Client: The target is an NlpC/P60 family protein from Alphaproteobacteria, possibly a single domain of it.

Target sequence: MATPQDFYDHLKPFLGLPYIWGADGPSAFDCSGFAQMALASLGLDPSGDQSADGLYRHFSDRRNGTPVLSRADVHCGTIVFYGTQRRVGHIAICLNPTLMIEAGGGGSETISVAIARATGAKVRVRRIDRRHDIVGFRRPTGLPWANNAVDPELPPGIETQ

Starting minibinder: MKITLFLNGKKLRLKSEKKFKEGLAMFLSFELNGKEIFLHINPKIKQVIIILRSKEEPFTEEEQKEVLEQVKKEFPDYKIKGASIKD

The two are predicted to dock like this:
């Protein structure tokens, strides 16, 4: 039976891969491409290459996701969206109420491995509140674990790596 | 399904094998002497992702080719993507 720990453990091998704008894996990821790869492992990825805004719209449909309105209820698998209500520009997968995993640290100018390495744009664990422009949180329908399942155990300081 | 991988003629130890649900993605982790090979196998889209990680010596081009050829034999109809990372 799949657990939150299993979900995190299967993403660990991707930590450190460079962020490249517009990439969908595996030699490089952008934010939506990484999120789609992670969700595909659980059968929860919508078809086709999606933007962060496209994923927000997909999971805002109540058939596909449920809003999470309290930070205490944010658990592994909850999706956080950043940007504005009109346009979501970044996406990450929460691991617990504090931390998320993302392809992050880049933007549209991050068009090569060399630029990504020079700027530190990569697949990484960070605090959810590293950005202040949270639009919302959605729990995907069909996560294989209950809401009260124990979130993954993470090494101390992983959000600074 | 049983997958055995070799690196430089030596068998790697299967460290982990997980499947989230029948018909969904499966992942495998193999280890030998500080080198790790991760396979993310997605039967829905017929894709295998290979991640090569090492702490000290990076995988050589010949080692990368050796791993790729074995994965191609195991998953002949799959698209294969990969990356190598030195930690």
């Amino acid at each position: 039976m799949a657990t939150p720990q299993d979900f995190y453990d299967h993403l660990k091998p991707f930590l450190g891969l460079p962020y490249i704008w517009g990439a969908d894996g595996p030699s490089a990821f952008d934010c939506s491409g990484f999120a789609q790869m992670a969700l595909a492992s659980l059968g929860l990825d919508p078809s086709g290459d999606q933007s962060a805004d496209g994923l927000y719209r997909h999971f805002s449909d109540r058939r596909n996701g449920t809003p999470v309105l309290s930070r205490a209820d944010v658990h592994c698998g909850t999706i956080v969206f950043y940007g504005t209500q009109r346009r979501v520009g970044h996406i990450a997968i929460c691991l617990n109420p504090t931390l998320m995993i993302e392809a992050g640290g880049g933007g549209s100018e991050t068009i090569s491995v060399a630029i990504a390495r020079a700027t530190g744009a990569k697949v990484r664990v960070r605090r959810i509140d590293r950005r202040h422009d949270i639009v919302g949180f959605r729990r995907p329908t069909g996560l294989p674990w209950a809401n009260n399942a124990v979130d993954p155990e993470l090494p101390p300081g992983i959000e600074t790596q | 399904m049983k997958i055995t991988l070799f690196l430089n003629g030596k068998k790697l130890r299967l460290k982990s094998e997980k499947k989230f649900k029948e018909g969904l993605a499966m992942f495998l982790s193999f280890e030998l002497n500080g080198k790790e090979i991760f396979l993310h196998i997605n039967p829905k889209i017929k894709q295998v992702i290979i991640i090569l990680r090492s702490k000290e010596e990076p995988f050589t081009e010949e080692e990368q080719k050796e791993v790729l050829e074995q994965v191609k034999k195991e998953f002949p109809d799959y698209k294969i993507k990969g990356a190598s990372i030195k930690d």

Consultant: All the structures and binding outcomes we discuss are computed, not measured.

Client: Does S16Q/A25M weaken the binder's interaction with the target?

Consultant: No, the interaction is predicted to tighten, and this becomes the working design. On the binder's first strand, S16 has no steady contact, while the longer Q16 just reaches target D9. Loop residue 25 rests against target S41 as either alanine or methionine. Binder F27 gains contact with target P13, and binder H40 picks up target H10 while losing its hydrogen bond to target S41. Fuller packing may explain the gain, but neither substitution can be credited alone.

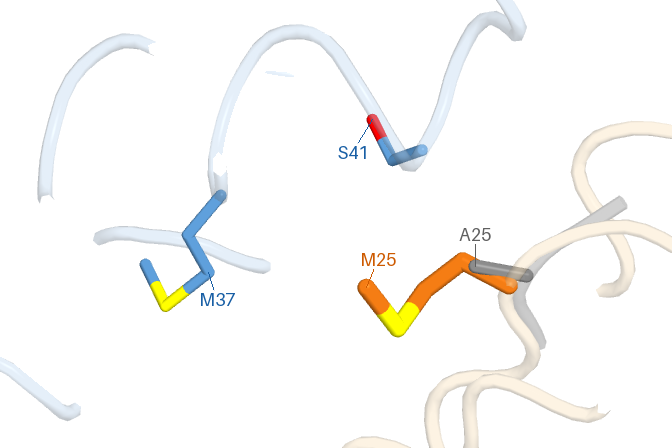
A25M beside target M37 and S41, with the old side chain gray, the new one orange and target residues blue. In every panel, a dashed line is a polar contact in that particular model; some don't hold up in repeat predictions, and the text doesn't count them.

Client: How does F20Y/I51L compare with the working design?

Consultant: It probably underperforms by a wide margin, and the pair is dropped. Binder F20, in a loop, nestles among target A2, D6, H10, S41 and L42, while I51, on the fourth strand, covers target P13, F14 and L17. The variant cannot be placed reliably on the target. An added hydroxyl or a differently branched side chain might spoil a close fit, but that is conjecture.

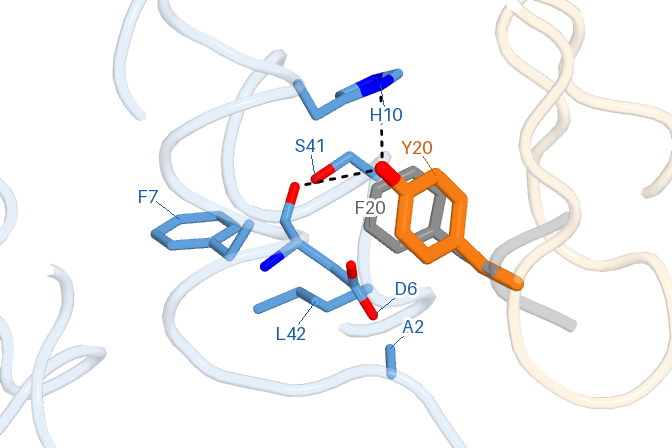
F20Y with target A2, D6, F7, H10, S41 and L42.

Client: Would H40L/G82Q strengthen the binder's grip?

Consultant: Yes, binding is predicted to strengthen, and both substitutions join the working design. On the third strand, binder H40 contacts target H10 and F14, whereas L40 keeps only H10. On the fifth, G82 has a backbone hydrogen bond with target W21, whereas Q82 merely grazes target P26 and S27. Binder I49, K81 and A83 now settle on target P26, as I51 and A83 leave target L17 and K81 leaves target I20. The new packing around the proline, or a less polar residue at 40, may outweigh those losses.

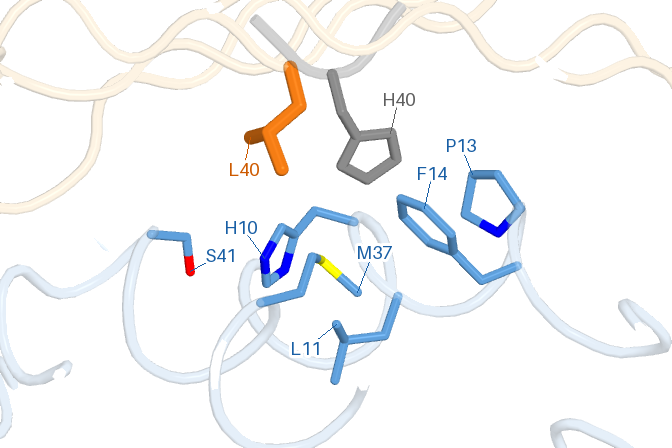
H40L with target H10, L11, P13, F14, M37 and S41.

Client: What happens to binding when the binder carries A83I?

Consultant: It probably deteriorates sharply, so alanine stays. Binder A83, on the fifth strand, lies against target P26 and S27, and with isoleucine no dependable binding arrangement emerges. I infer that there is room for a methyl group against this target loop, but not for a bulky, branched side chain.

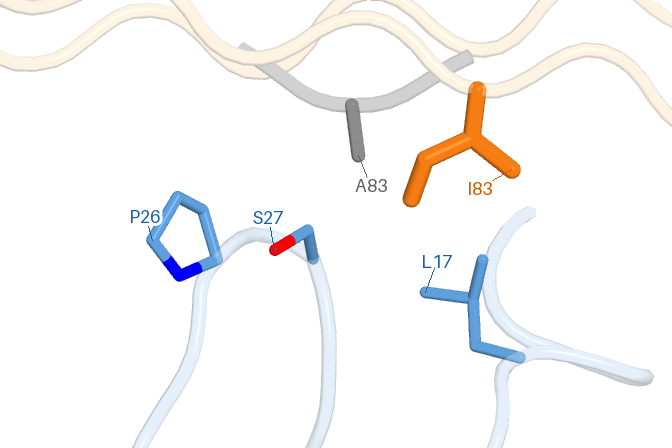
A83I near target L17, P26 and S27.

Client: Does F27L weaken the interaction?

Consultant: Yes, it weakens greatly in the prediction, and we keep phenylalanine. From the second strand, binder F27 spans target D9, H10 and P13, while leucine retains only D9. Binder F20 also loses target F7 and L42, and binder K18 gives up packing on target D6 and gains a salt bridge to D9. Flat aromatic rings pack well against histidine and proline, so hydrophobicity alone seems insufficient here.

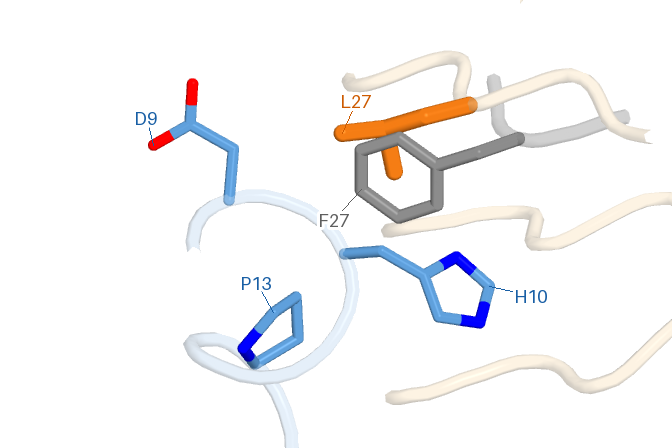
F27L facing target D9, H10 and P13.

Client: How do you rate K81I/I85L against the working design?

Consultant: It probably does much worse and is set aside. Both positions are on the binder's fifth strand. Residue 81 contacts target P26 either way, but I85 covers target G16 and L17, and L85 holds only G16. Binder F20 also loses target F7 and L42, and binder F27 loses target D9. Isoleucine's shape may suit position 85 better, though the simultaneous loss of lysine 81 could contribute.

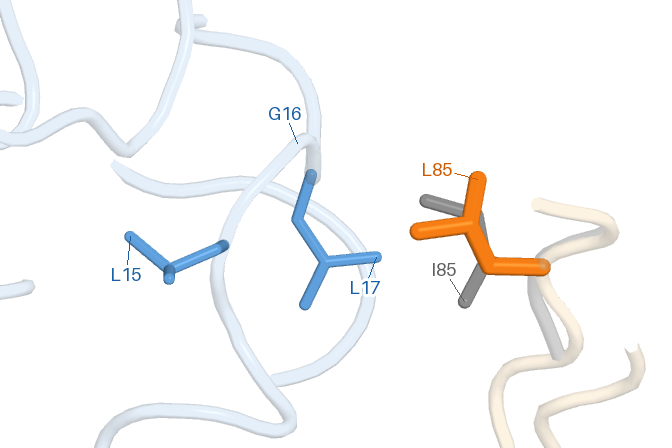
I85L beside target L15, G16 and L17.

Client: Would K19R/F27T give a firmer grip?

Consultant: No, the predicted grip is far weaker, and neither is kept. Binder K19, on the first strand, only brushes target A2, and arginine finds no steady partner. T27 hydrogen-bonds to target H10 in place of the ring's packing across target D9, H10 and P13. Binder M25 also reaches H10, evidently without making up the difference. Given F27L, I suspect the missing ring, although this pair cannot isolate it.

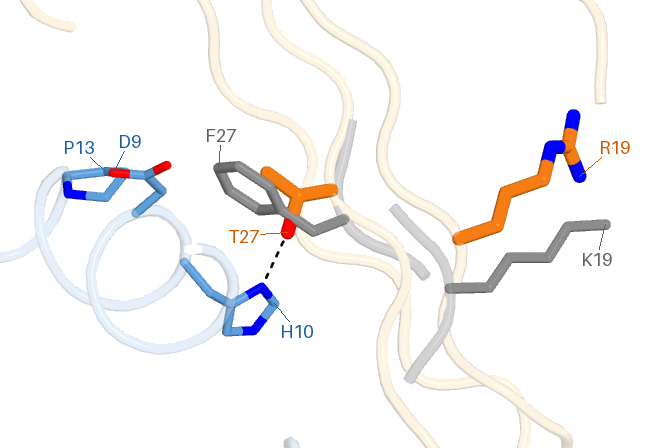
F27T, from the K19R/F27T variant, with target D9, H10 and P13.

Client: What does F27Q do to binding?

Consultant: Binding probably falls steeply, so F27 remains. Glutamine trades the ring's broad contact for a hydrogen bond to the backbone of target H10. As with leucine, binder F20 loses target F7 and L42, and binder K18 gains a salt bridge to target D9 while losing its packing on D6. Binder A83 regains target L17. Neither the aliphatic nor the polar replacements seem to supply the flat surface this patch favors.

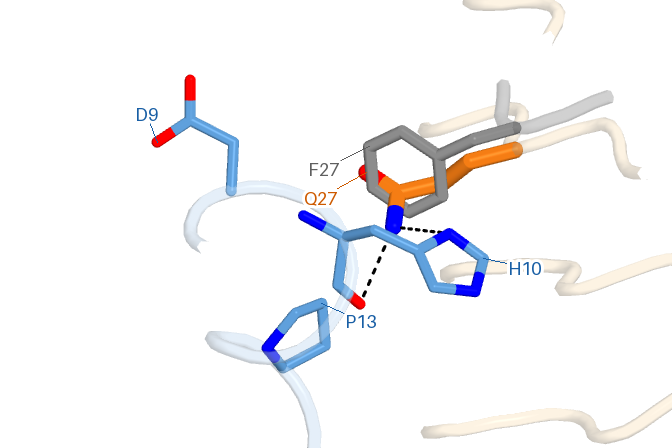
F27Q next to target D9, H10 and P13.

Client: Does L40I/I85K loosen the interaction?

Consultant: Yes, it is predicted to loosen severely, and the working design stands. Binder L40 rests on target H10, and binder I85 on target G16 and L17, but the variant has no trustworthy placement to compare. Lysine would bring a charge to a nonpolar contact, and isoleucine moves the branch at 40 closer to the backbone. Either could be responsible.

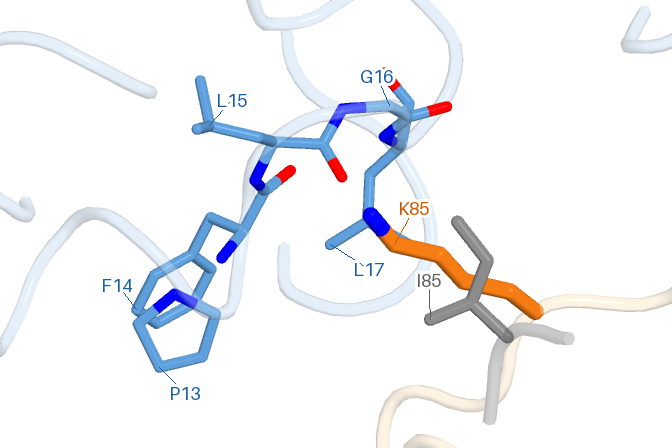
I85K near target P13, F14, L15, G16 and L17, with the variant laid onto the earlier design's pose.

Client: How does F20G measure up against the working design?

Consultant: It probably falls far short and is discarded. Binder F20 at this stage contacts target A2, D6, F7, H10, S41 and L42, whereas glycine only skims target M1. Binder F27 loses target D9, which gains a salt bridge from binder K18. The ring appears to anchor the loop between target helices, and glycine both vacates that space and allows the loop more freedom.

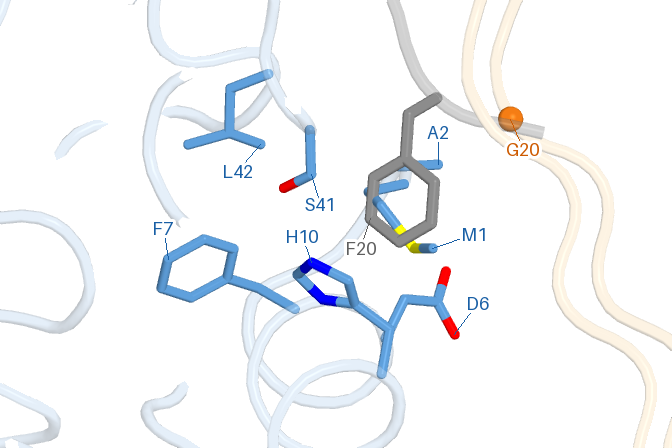
F20G with target M1, A2, D6, F7, H10, S41 and L42.

Client: Would Q16H/K81E strengthen the binder's hold?

Consultant: No, the hold is expected to weaken, so Q16 and K81 stay. Binder Q16 lightly touches target D9, and histidine is similarly marginal against target D6 and D9. E81 still contacts target P26, as lysine does, but binder A83 loses that proline. Reversing the charge may unsettle the fifth strand, though the effects of the two substitutions cannot be separated.

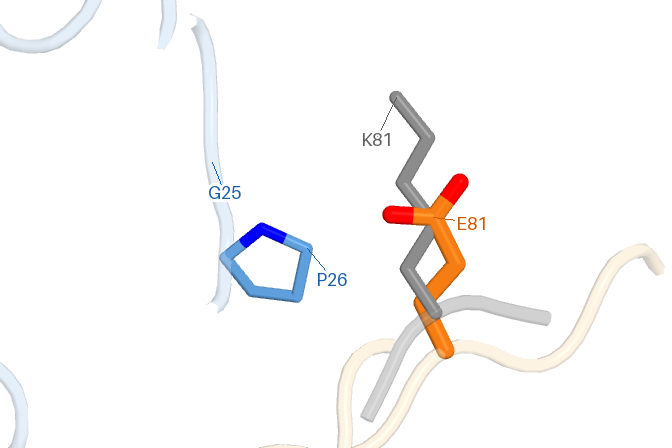
K81E beside target G25 and P26.

Client: What happens to binding with K81N?

Consultant: It probably declines, and lysine is retained. Asparagine still meets target P26, while farther away binder F20 loses target F7 and L42. The local contacts do not explain the result. Lysine's combination of length and positive charge may matter, since isoleucine, glutamate and asparagine all appear in poorer variants, but only asparagine is tried alone.

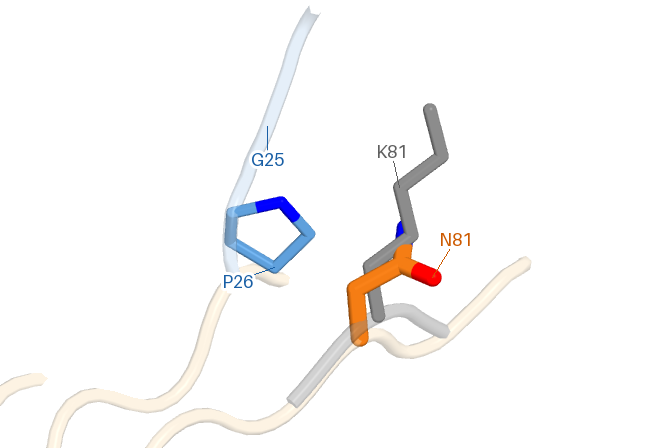
K81N beside target G25 and P26.

Client: Does K18Y/I51E weaken the interaction?

Consultant: Yes, the modelled interaction is much weaker, and the pair is rejected. The binder shifts on the target. On its first strand, K18 packs against and forms a salt bridge with target D6, whereas Y18 lands on target P13. Binder I51 covers target P13 and F14, whereas E51 contacts target P26 and hydrogen-bonds to S27. Binder F27 abandons target D9, H10 and P13 for F14 and P26, and binder M25 reaches target M37. A carboxylate plausibly fits the nonpolar patch poorly, though the tyrosine may also drive the shift.

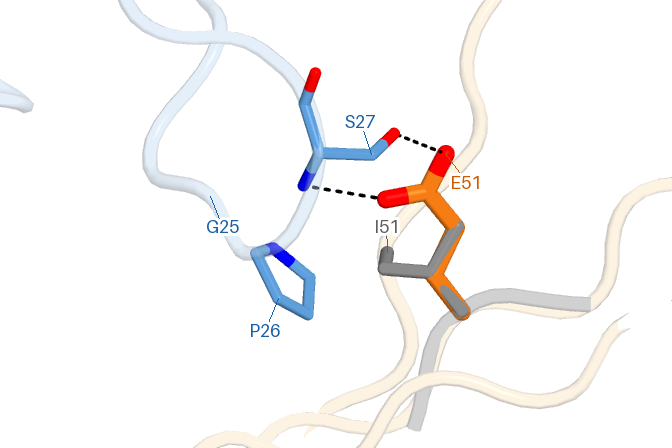
I51E with target G25, P26 and S27, with the old binder laid onto the new pose.

Client: How does K18I compare with the working design?

Consultant: It probably outperforms it, and becomes the new working design. Binder I18 still packs against target D6, without lysine's salt bridge. Binder E22 gains target L42, while binder F20 loses target F7. The salt bridge therefore looks dispensable, as exposed ones often are. Isoleucine's preference for strands may help, but the contacts alone do not settle the reason.

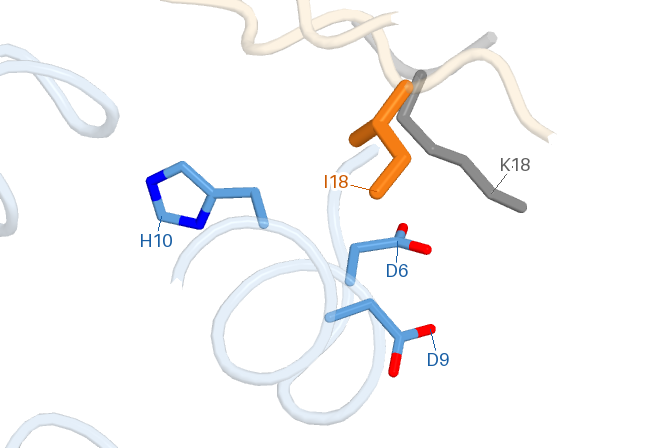
K18I near target D6, D9 and H10.

Client: Would K35F/L40Q strengthen the grip?

Consultant: No, the predicted grip weakens, and neither substitution is adopted. Both sit on the binder's third strand, where residue 35 has no steady target contact in either form. L40 packs against target H10, while Q40 only grazes target F14 and M37. Binder F20 regains target F7, but binder E22 loses target L42 and binder I85 loses target G16. The polar amide at 40 is the likelier cause, although an indirect effect of F35 remains possible.

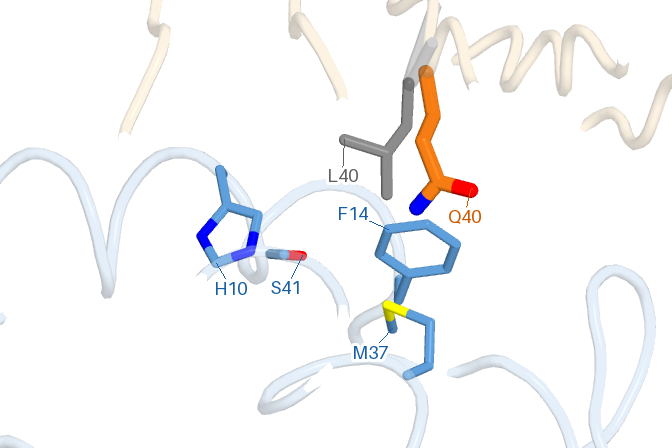
L40Q among target H10, F14, M37 and S41.

Client: Which design comes out best overall?

Consultant: The one carrying S16Q/K18I/A25M/H40L/G82Q, which is predicted to bind far better than the starting design, with a confidently modelled interface.

Its sequence is: MKITLFLNGKKLRLKQEIKFKEGLMMFLSFELNGKEIFLLINPKIKQVIIILRSKEEPFTEEEQKEVLEQVKKEFPDYKIKQASIKD

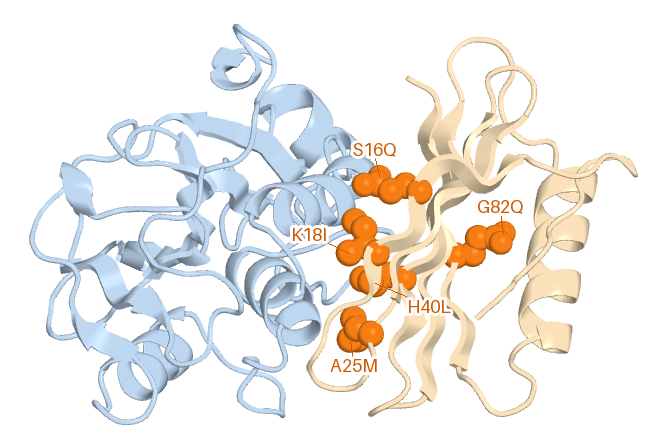
The whole final complex, with the target pale blue, the binder pale orange and side chains that differ from the start as orange spheres.

Client: What does this target want from a binder?

Consultant: The predictions favor close, largely nonpolar packing, with phenylalanine at binder 20 against target A2, H10, S41 and L42, and at binder 27 across target H10 and P13. They also favor a small alanine at 83 and lysine at 81 beside target P26, and isoleucine at 18 against target D6.

Less certainly, because these positions change only in pairs, they favor binder L40 on target H10, I51 on target P13 and F14, and I85 on target G16 and L17. Binder Q16 ends up hydrogen-bonded to target D9, and binder M25 rests on target S41. Binder F38, I49 and R53 are never varied, but contact target P13 or F14, with R53 also hydrogen-bonding to the backbone of target P13 and L15.

The predictions argue against removing either ring at 20 or 27, adding bulk at 83, or putting polar or charged side chains on the nonpolar contacts. Even swaps between leucine and isoleucine deserve caution, and a new hydrogen bond or salt bridge is not expected to repay lost packing here.